# Nanobody substitutions at a peptidylprolyl isomerase interface

The target was a peptidylprolyl isomerase.

Target sequence: MATELKKEIIKEGNKTDKPQNGDTVTMEYTGWLFEEGEEKNRGKQFDSSVGRGDFETKIGVGRVIQGWDQGVPTMTLGERAVLTIPGKMAYGDRGFPGLIPPNATLIFEVELKGINNKRA

Starting nanobody, numbered sequentially rather than by an antibody scheme: QVQLVESGGGLVQAGGSLRLSCAASGFTIGYSNSYWYRQAPGKEREWVAAIMGIGGPTRYADSVKGRFTISRDNAKNTVYLQMNSLKPEDTAVYYCNVLANEDGKTTVDYWGQGTQVTVSA

Co-folded model of the target and the binder:
């Protein structure tokens, strides 16, 4: 299990525009359980925006899990990254019945498509 | 200040339907995991339904699967529980619970006061 948030960039953004706390971000994402030994350490997929349209949220203000609130502000506009999020920064001891075990590490592949009115 | 307030409970005959609402004030539910629990007289509180995260995957206790539906309306800052085909054994106080990330660092467990559902034979 991971003990800290890790980010791996798979597509560089513009390297200049980063979200500030309270900005509205527009994201594409897919989330899996971390499972060492699986392809790219990706176990069961538990959620995705693909096919439903891009996701918008204020960032850094507690509307999403801690791993997103801390990880997404490090991204630049247009960046695609893999966030490895320890359970304590995600769904913690409770997990989510039948889908996310207690204290599960999660992997999100995320793309930052917009910051407020700016678009990649 | 910060509250979750359940409504929509009442007395209903077996086979009937009720829709419970859980409205948040003083904080935004957002994409926080949200849950319904219930507690019948003389019994421990039990989990009933949950809705997770952004995509809204749902899960249900076996005793209510196929009859109850949890949903969320972020524009109204409200979580719902649609209860169909109600049985006398569904009689309980129903509680809304939201596991919020209050400031990007702290998980806080918010609970409502509960709403009574009584299903008569």
């Amino acid at each position: 299990m991971a003990t800290e948030l890790k980010k791996e960039i798979i597509k560089e953004g513009n390297k200049t525009d980063k979200p500030q706390n309270g900005d509205t971000v527009t994201m594409e994402y897919t989330g899996w359980l971390f499972e060492e030994g699986e392809e790219k350490n990706r176990g069961k997929q538990f959620d995705s925006s693909v096919g439903r349209g891009d996701f918008e949220t204020k960032i850094g203000v507690g509307r999403v899990i801690q791993g997103w609130d801390q990880g997404v502000p490090t991204m630049t506009l247009g960046e695609r990254a893999v966030l490895t999020i320890p359970g304590k920064m995600a769904y913690g001891d409770r997990g989510f019945p039948g889908l996310i075990p207690p204290n599960a590490t999660l992997i999100f592949e995320v793309e930052l498509k917009g910051i407020n009115n700016k678009r990649a | 200040q910060v509250q979750l307030v359940e409504s929509g409970g009442g007395l209903v005959q077996a086979g009937g339907s009720l829709r419970l609402s859980c409205a948040a004030s003083g904080f935004t539910i957002g994409y926080s995991n949200s849950y319904w629990y219930r507690q019948a007289p003389g019994k421990e509180r039990e989990w009933v339904a949950a809705i997770m995260g952004i995509g809204g995957p749902t899960r249900y206790a076996d005793s209510v699967k196929g009859r109850f539906t949890i949903s969320r309306d972020n524009a109204k800052n409200t979580v719902y529980l649609q209860m169909n085909s109600l049985k006398p054994e569904d009689t309980a106080v129903y509680y809304c619970n939201v596991l919020a990330n209050e400031d990007g660092k702290t998980t806080v467990d918010y609970w409502g006061q509960g709403t009574q559902v009584t299903v008569s034979a």

All structures and binding effects here are model predictions, and experiments might show something different.

## CDR1 and CDR2 around the target's Tyr91

The first variant combined Asn33Pro in CDR1 with Ala50Gly in CDR2. Asn33 had rested against target Tyr91 and Phe96, and Ala50 against Phe96. The pair was predicted to bind more tightly and became the current lead. Pro33 kept the Tyr91 contact and Gly50 only grazed Phe96, while binder Tyr35 reached Phe96 and binder Tyr31 reached target Arg63 and Val64. A stiffer CDR1 or extra room near Phe96 may have helped, but neither substitution was tested alone.

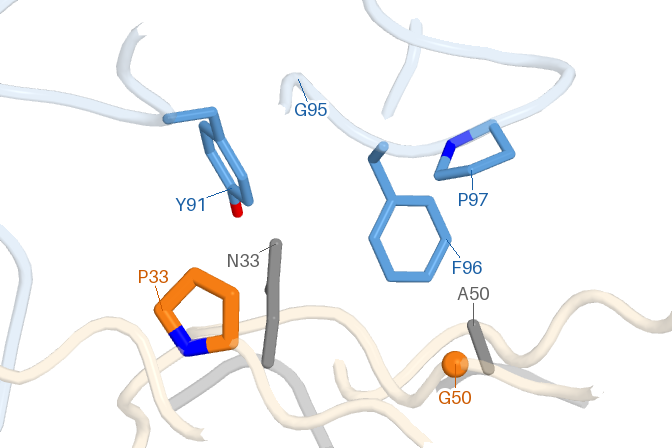
Asn33Pro and Ala50Gly beside target Tyr91 and Phe96, with old side chains in gray, new ones in orange and target residues in blue. These views use one predicted model apiece and draw its polar contacts as dashes; the description keeps to bonds found in a majority of the models.

Gly55Arg replaced a CDR2 glycine whose backbone hydrogen-bonded to target Tyr29 and Asp47. Predicted binding was essentially unchanged, and glycine stayed. The arginine lay against target Arg52 and bonded to the backbone of target Arg52 and Gly53. The glycine's bonds disappeared, as did that between binder Gly53 and target Tyr91, so gains and losses probably cancelled.

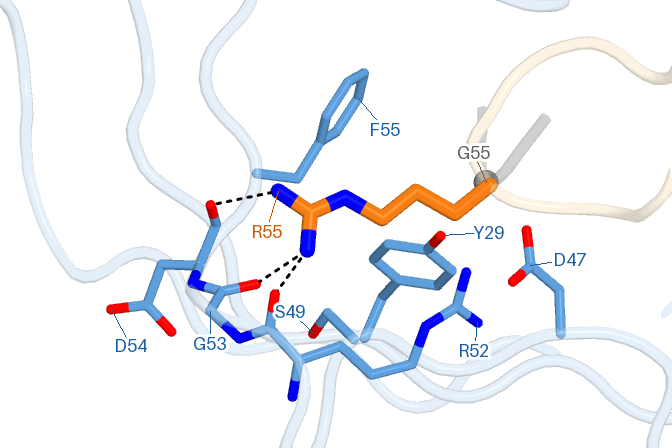
Gly55Arg with target Tyr29, Asp47, Arg52 and Gly53.

Gly53Lys altered the CDR2 residue that made that backbone bond to Tyr91. This variant scored far below the current lead, and no reliable bound arrangement emerged. The site faces target Val64 and Ile65, a nonpolar setting where burying a positive charge would probably be costly.

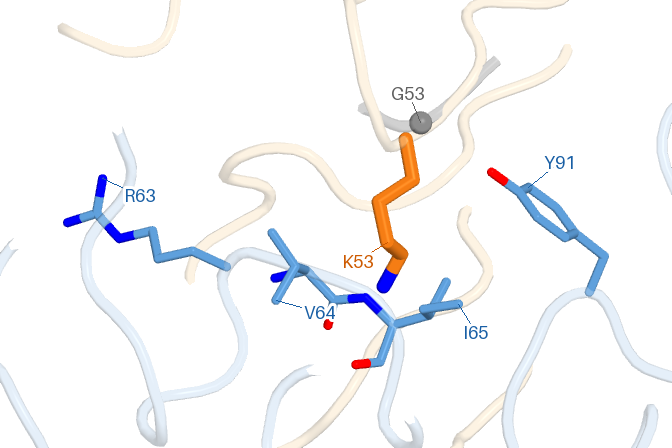
Gly53Lys near target Val64, Ile65 and Tyr91.

Pro33Tyr exchanged the proline lying against target Tyr91 for an aromatic residue. The result was a large predicted loss, with the nanobody's placement left uncertain. Tyrosine may have been too bulky for the space, and it also removed proline's restraint on the backbone.

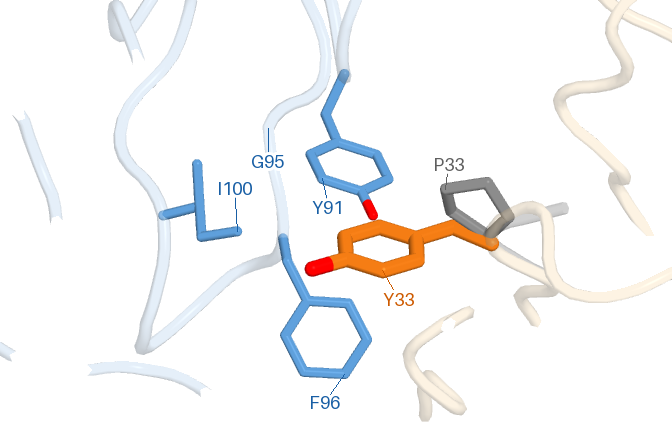
Pro33Tyr near target Tyr91, Phe96 and Ile100.

## CDR3 beside the target's helix

Asp103Asn removed the charge from a CDR3 residue that only brushed the target loop from Gly60 to Gly62. It came out level with the current lead in the prediction and was not kept. Asparagine touched the loop just as lightly, and binder Asn101 added a contact with target Ile65. The charge apparently mattered little here.

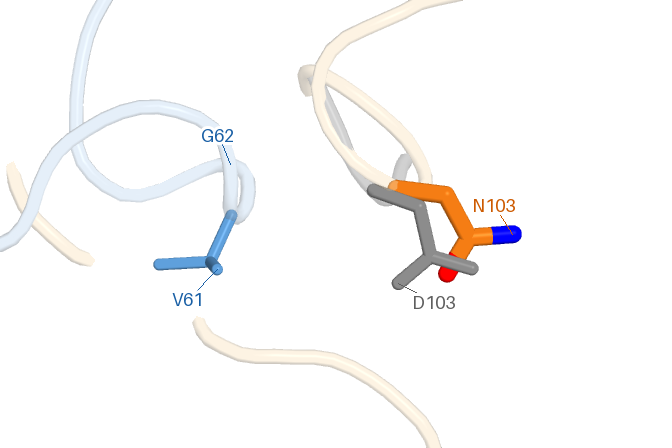
Asp103Asn beside target Val61 and Gly62.

Asp103Ala cut the same lightly engaged aspartate back to a methyl group. Predicted binding again held steady, so Asp103 remained. Alanine skimmed only target Gly60, while binder Tyr37 settled against target Arg94. Taken together, these variants suggested that position 103 was peripheral to the interface.

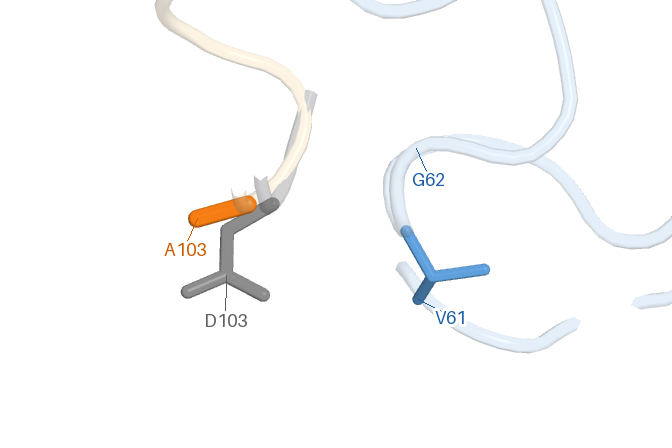
Asp103Ala beside target Val61 and Gly62.

Thr107Asn changed a CDR3 threonine that hydrogen-bonded to Gln66 in the target's helix and to the backbone of target Lys88. The substitution was predicted to diminish binding and was dropped. Asparagine held on to Lys88 but not Gln66, and the backbone bonds from binder Gly53 to target Tyr91 and binder Gly55 to target Asp47 were also lost. Threonine's compact hydroxyl side chain probably had the better geometry for bridging its partners.

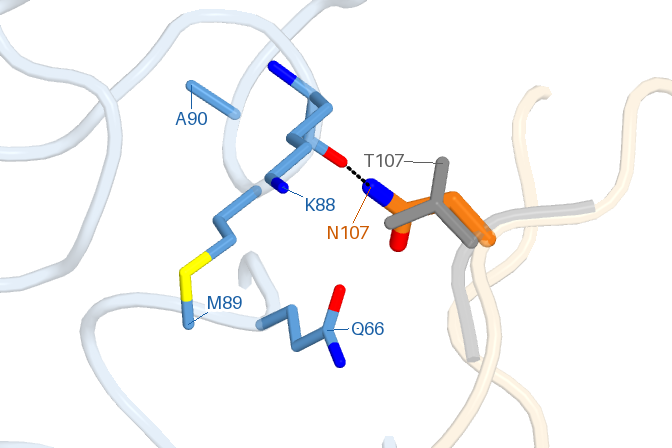
Thr107Asn with target Gln66 and Lys88.

## CDR1 and CDR2 along the hydrophobic surface

Gly53Met and Arg59Leu were introduced together in CDR2. Gly53 had supplied the backbone bond to target Tyr91, and Arg59 had leaned on target Phe96 and Leu99. The variant scored about the same as the current lead, and neither substitution was carried forward.

Met53 preserved the bond and nestled against target Val64, Ile65 and Trp68, while Leu59 kept the arginine's partners. Binder Tyr35 gained target Pro97, but binder Tyr31 lost its packing on Arg63 and binder Gly55 lost its bonds to Tyr29 and Asp47. The individual effects could not be separated. Still, methionine's fit suggested that lysine's difficulty at position 53 had been charge more than size.

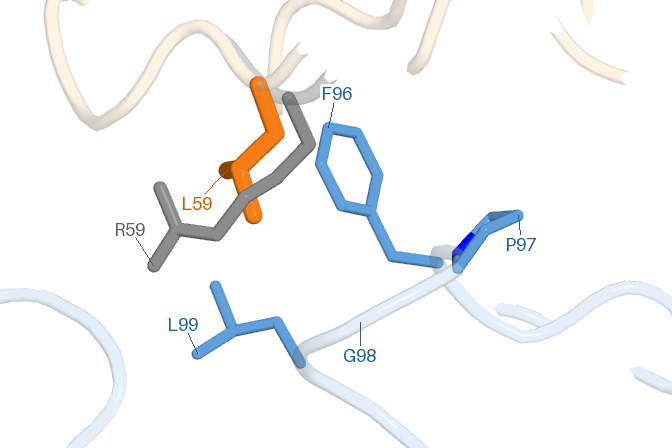
Arg59Leu with target Phe96 and Leu99.

Tyr31Asn shrank a CDR1 residue that lay against target Phe55, Arg63 and Val64 and shared a backbone hydrogen bond with Arg63. It came out ahead in the prediction and became the current lead. Asn31 retained the Phe55 contact and the backbone bond, and added hydrogen bonds to target Thr57 and the Arg63 backbone. Binder Pro33 gained target Ile65 and binder Tyr35 gained Pro97, though binder Met52 left Tyr91 and binder Gly55 released Asp47. A short amide seemed to satisfy polar groups that the ring had left unused.

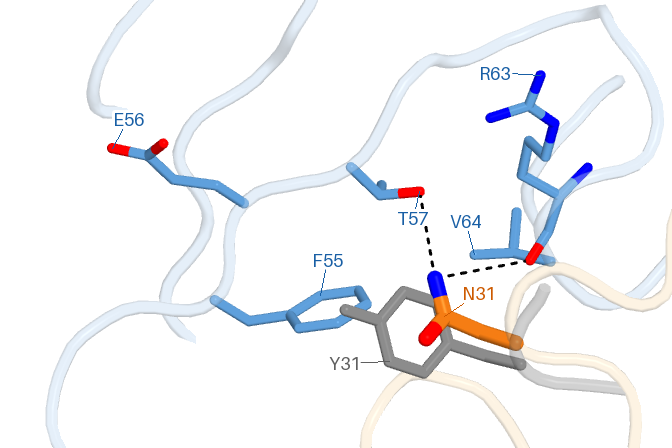
Tyr31Asn with target Phe55, Thr57, Arg63 and Val64.

Asn31Phe put a nonpolar ring in place of the amide bonded to target Thr57 and Arg63. This variant was predicted to bind more weakly, so Asn31 stayed. Phenylalanine touched target Phe55, Thr57 and Val64 and kept the backbone pairing, but could form no side-chain hydrogen bonds. The added packing evidently did not make up for them.

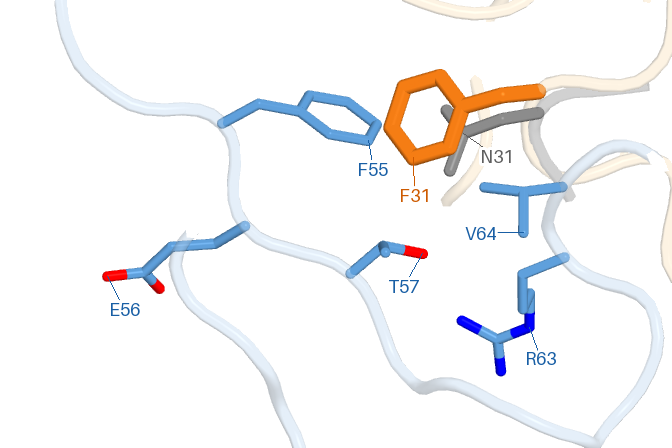
Asn31Phe with target Phe55, Thr57, Arg63 and Val64.

Gly50Glu added an acidic side chain where the binder's glycine had only grazed target Phe96. It fell far behind in the prediction, which gave no dependable complex. Alanine had fitted here in the starting design, but a longer, charged group probably could not sit against Phe96 and Pro97.

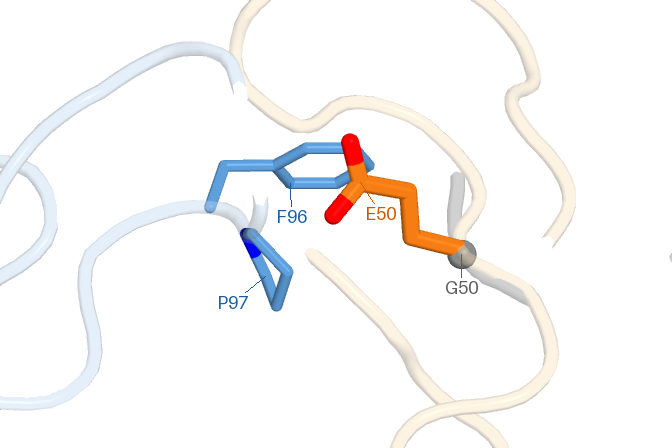
Gly50Glu overlaid on the earlier design's pose, beside target Phe96 and Pro97.

Asn31Gln lengthened the amide that bonded to target Thr57 and Arg63 by one methylene. It scored below the current lead and was set aside. Glutamine contacted target Phe55 and Val64 and retained the backbone pairing, yet lost the side-chain bonds. The position therefore seemed to depend on asparagine's particular reach as well as its polarity.

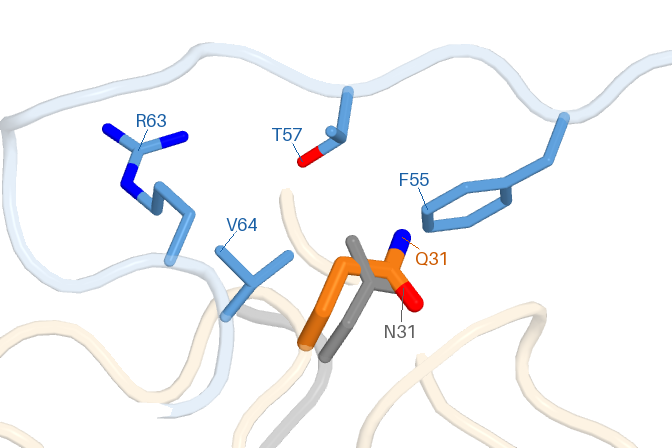
Asn31Gln with target Phe55, Thr57, Arg63 and Val64.

## The target loop from Tyr91 to Pro97

Asn97Asp placed a negative charge on a CDR3 residue that hydrogen-bonded to target Arg94. The substitution was predicted to boost binding and was adopted into the current lead. The hydrogen bond became a salt bridge, with no other contact changes. Aspartate has nearly the same shape as asparagine, so it likely added electrostatic attraction without disturbing the fit.

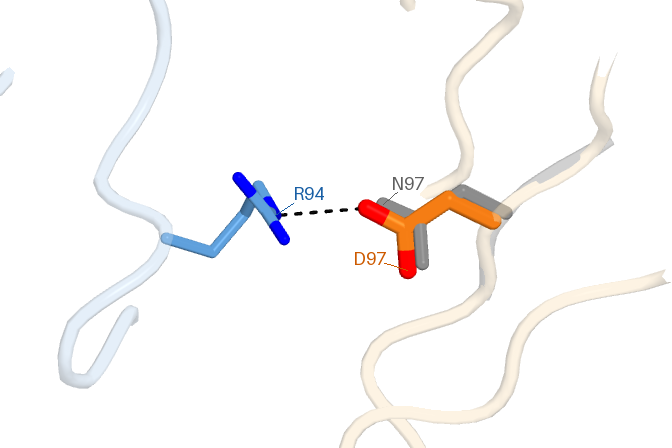
Asn97Asp with target Arg94.

Pro33Ser put a small polar residue where the binder's proline touched target Ile65 and Tyr91. A large predicted loss followed, and proline was retained. Serine kept Tyr91 but lost Ile65. Binder Met52 regained Tyr91, while the backbone bonds from binder Gly53 to Tyr91 and binder Gly55 to target Tyr29 vanished. Since both a small and a large replacement had fared poorly, proline's rigid, nonpolar ring was probably important.

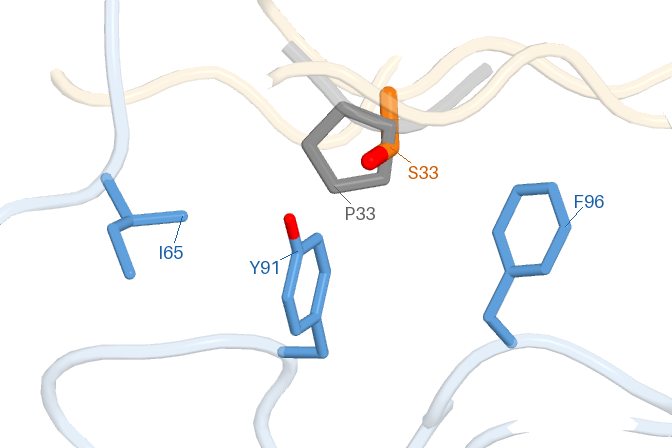
Pro33Ser with target Ile65, Tyr91 and Phe96.

Tyr35Trp enlarged a CDR1 residue that sat against target Arg94, Phe96 and Pro97 and hydrogen-bonded to the Gly95 backbone. The variant was predicted to bind much more weakly and could not be placed with confidence. Tryptophan lacks the hydroxyl, and its wider ring may have crowded the loop.

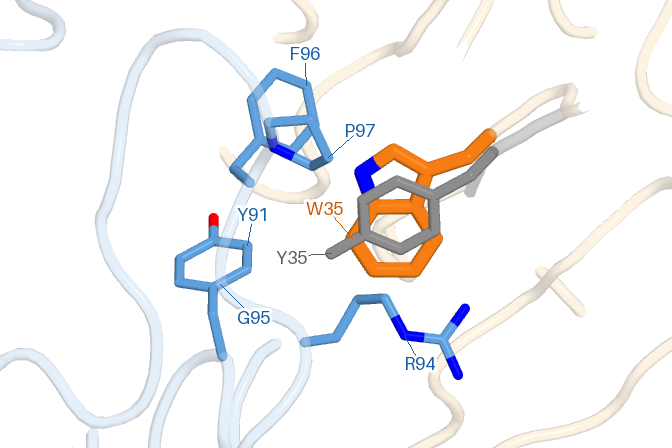
Tyr35Trp near target Arg94, Gly95, Phe96 and Pro97.

## What the target wants from a binder

The best design carried Tyr31Asn, Asn33Pro, Ala50Gly and Asn97Asp. It scored far above the starting nanobody, with a confidently predicted interface.

Final sequence: QVQLVESGGGLVQAGGSLRLSCAASGFTIGNSPSYWYRQAPGKEREWVAGIMGIGGPTRYADSVKGRFTISRDNAKNTVYLQMNSLKPEDTAVYYCDVLANEDGKTTVDYWGQGTQVTVSA

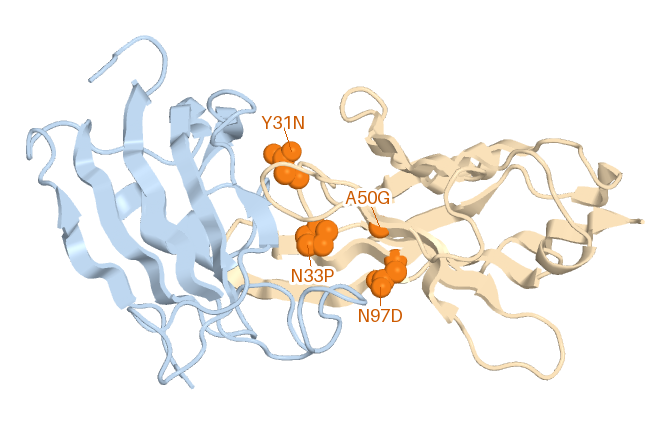
The final complex, with the target in pale blue, the binder in pale orange and side chains that differ from the start as orange spheres.

The predictions favored a close nonpolar fit bordered by well-placed polar groups. In CDR1, that meant Asn31 for bonding to target Thr57 and Arg63, Pro33 against Ile65 and Tyr91, and Tyr35 along the Arg94 to Pro97 loop. In CDR3, they favored Thr107 between target Gln66 and Lys88, and an acidic Asp97 joining binder Asp109 at target Arg94.

Other modelled anchors were never varied. Binder Met52 covered target Phe46, Phe96, Leu99 and Ile100, and binder Ile54 lay among Tyr29, Phe55, Val64, Ile65, Trp68 and Phe108. Binder Asn101 bonded to target Asp69 and the Val64 backbone.

Binder positions 55 and 103 tolerated the substitutions tried, as did 53 and 59 when given nonpolar residues together, but without a predicted gain. The predictions argued most strongly against glutamate at 50, lysine at 53, tryptophan at 35 and replacing Pro33. To a lesser degree, they disfavored longer or aromatic side chains at 31 and asparagine at 107.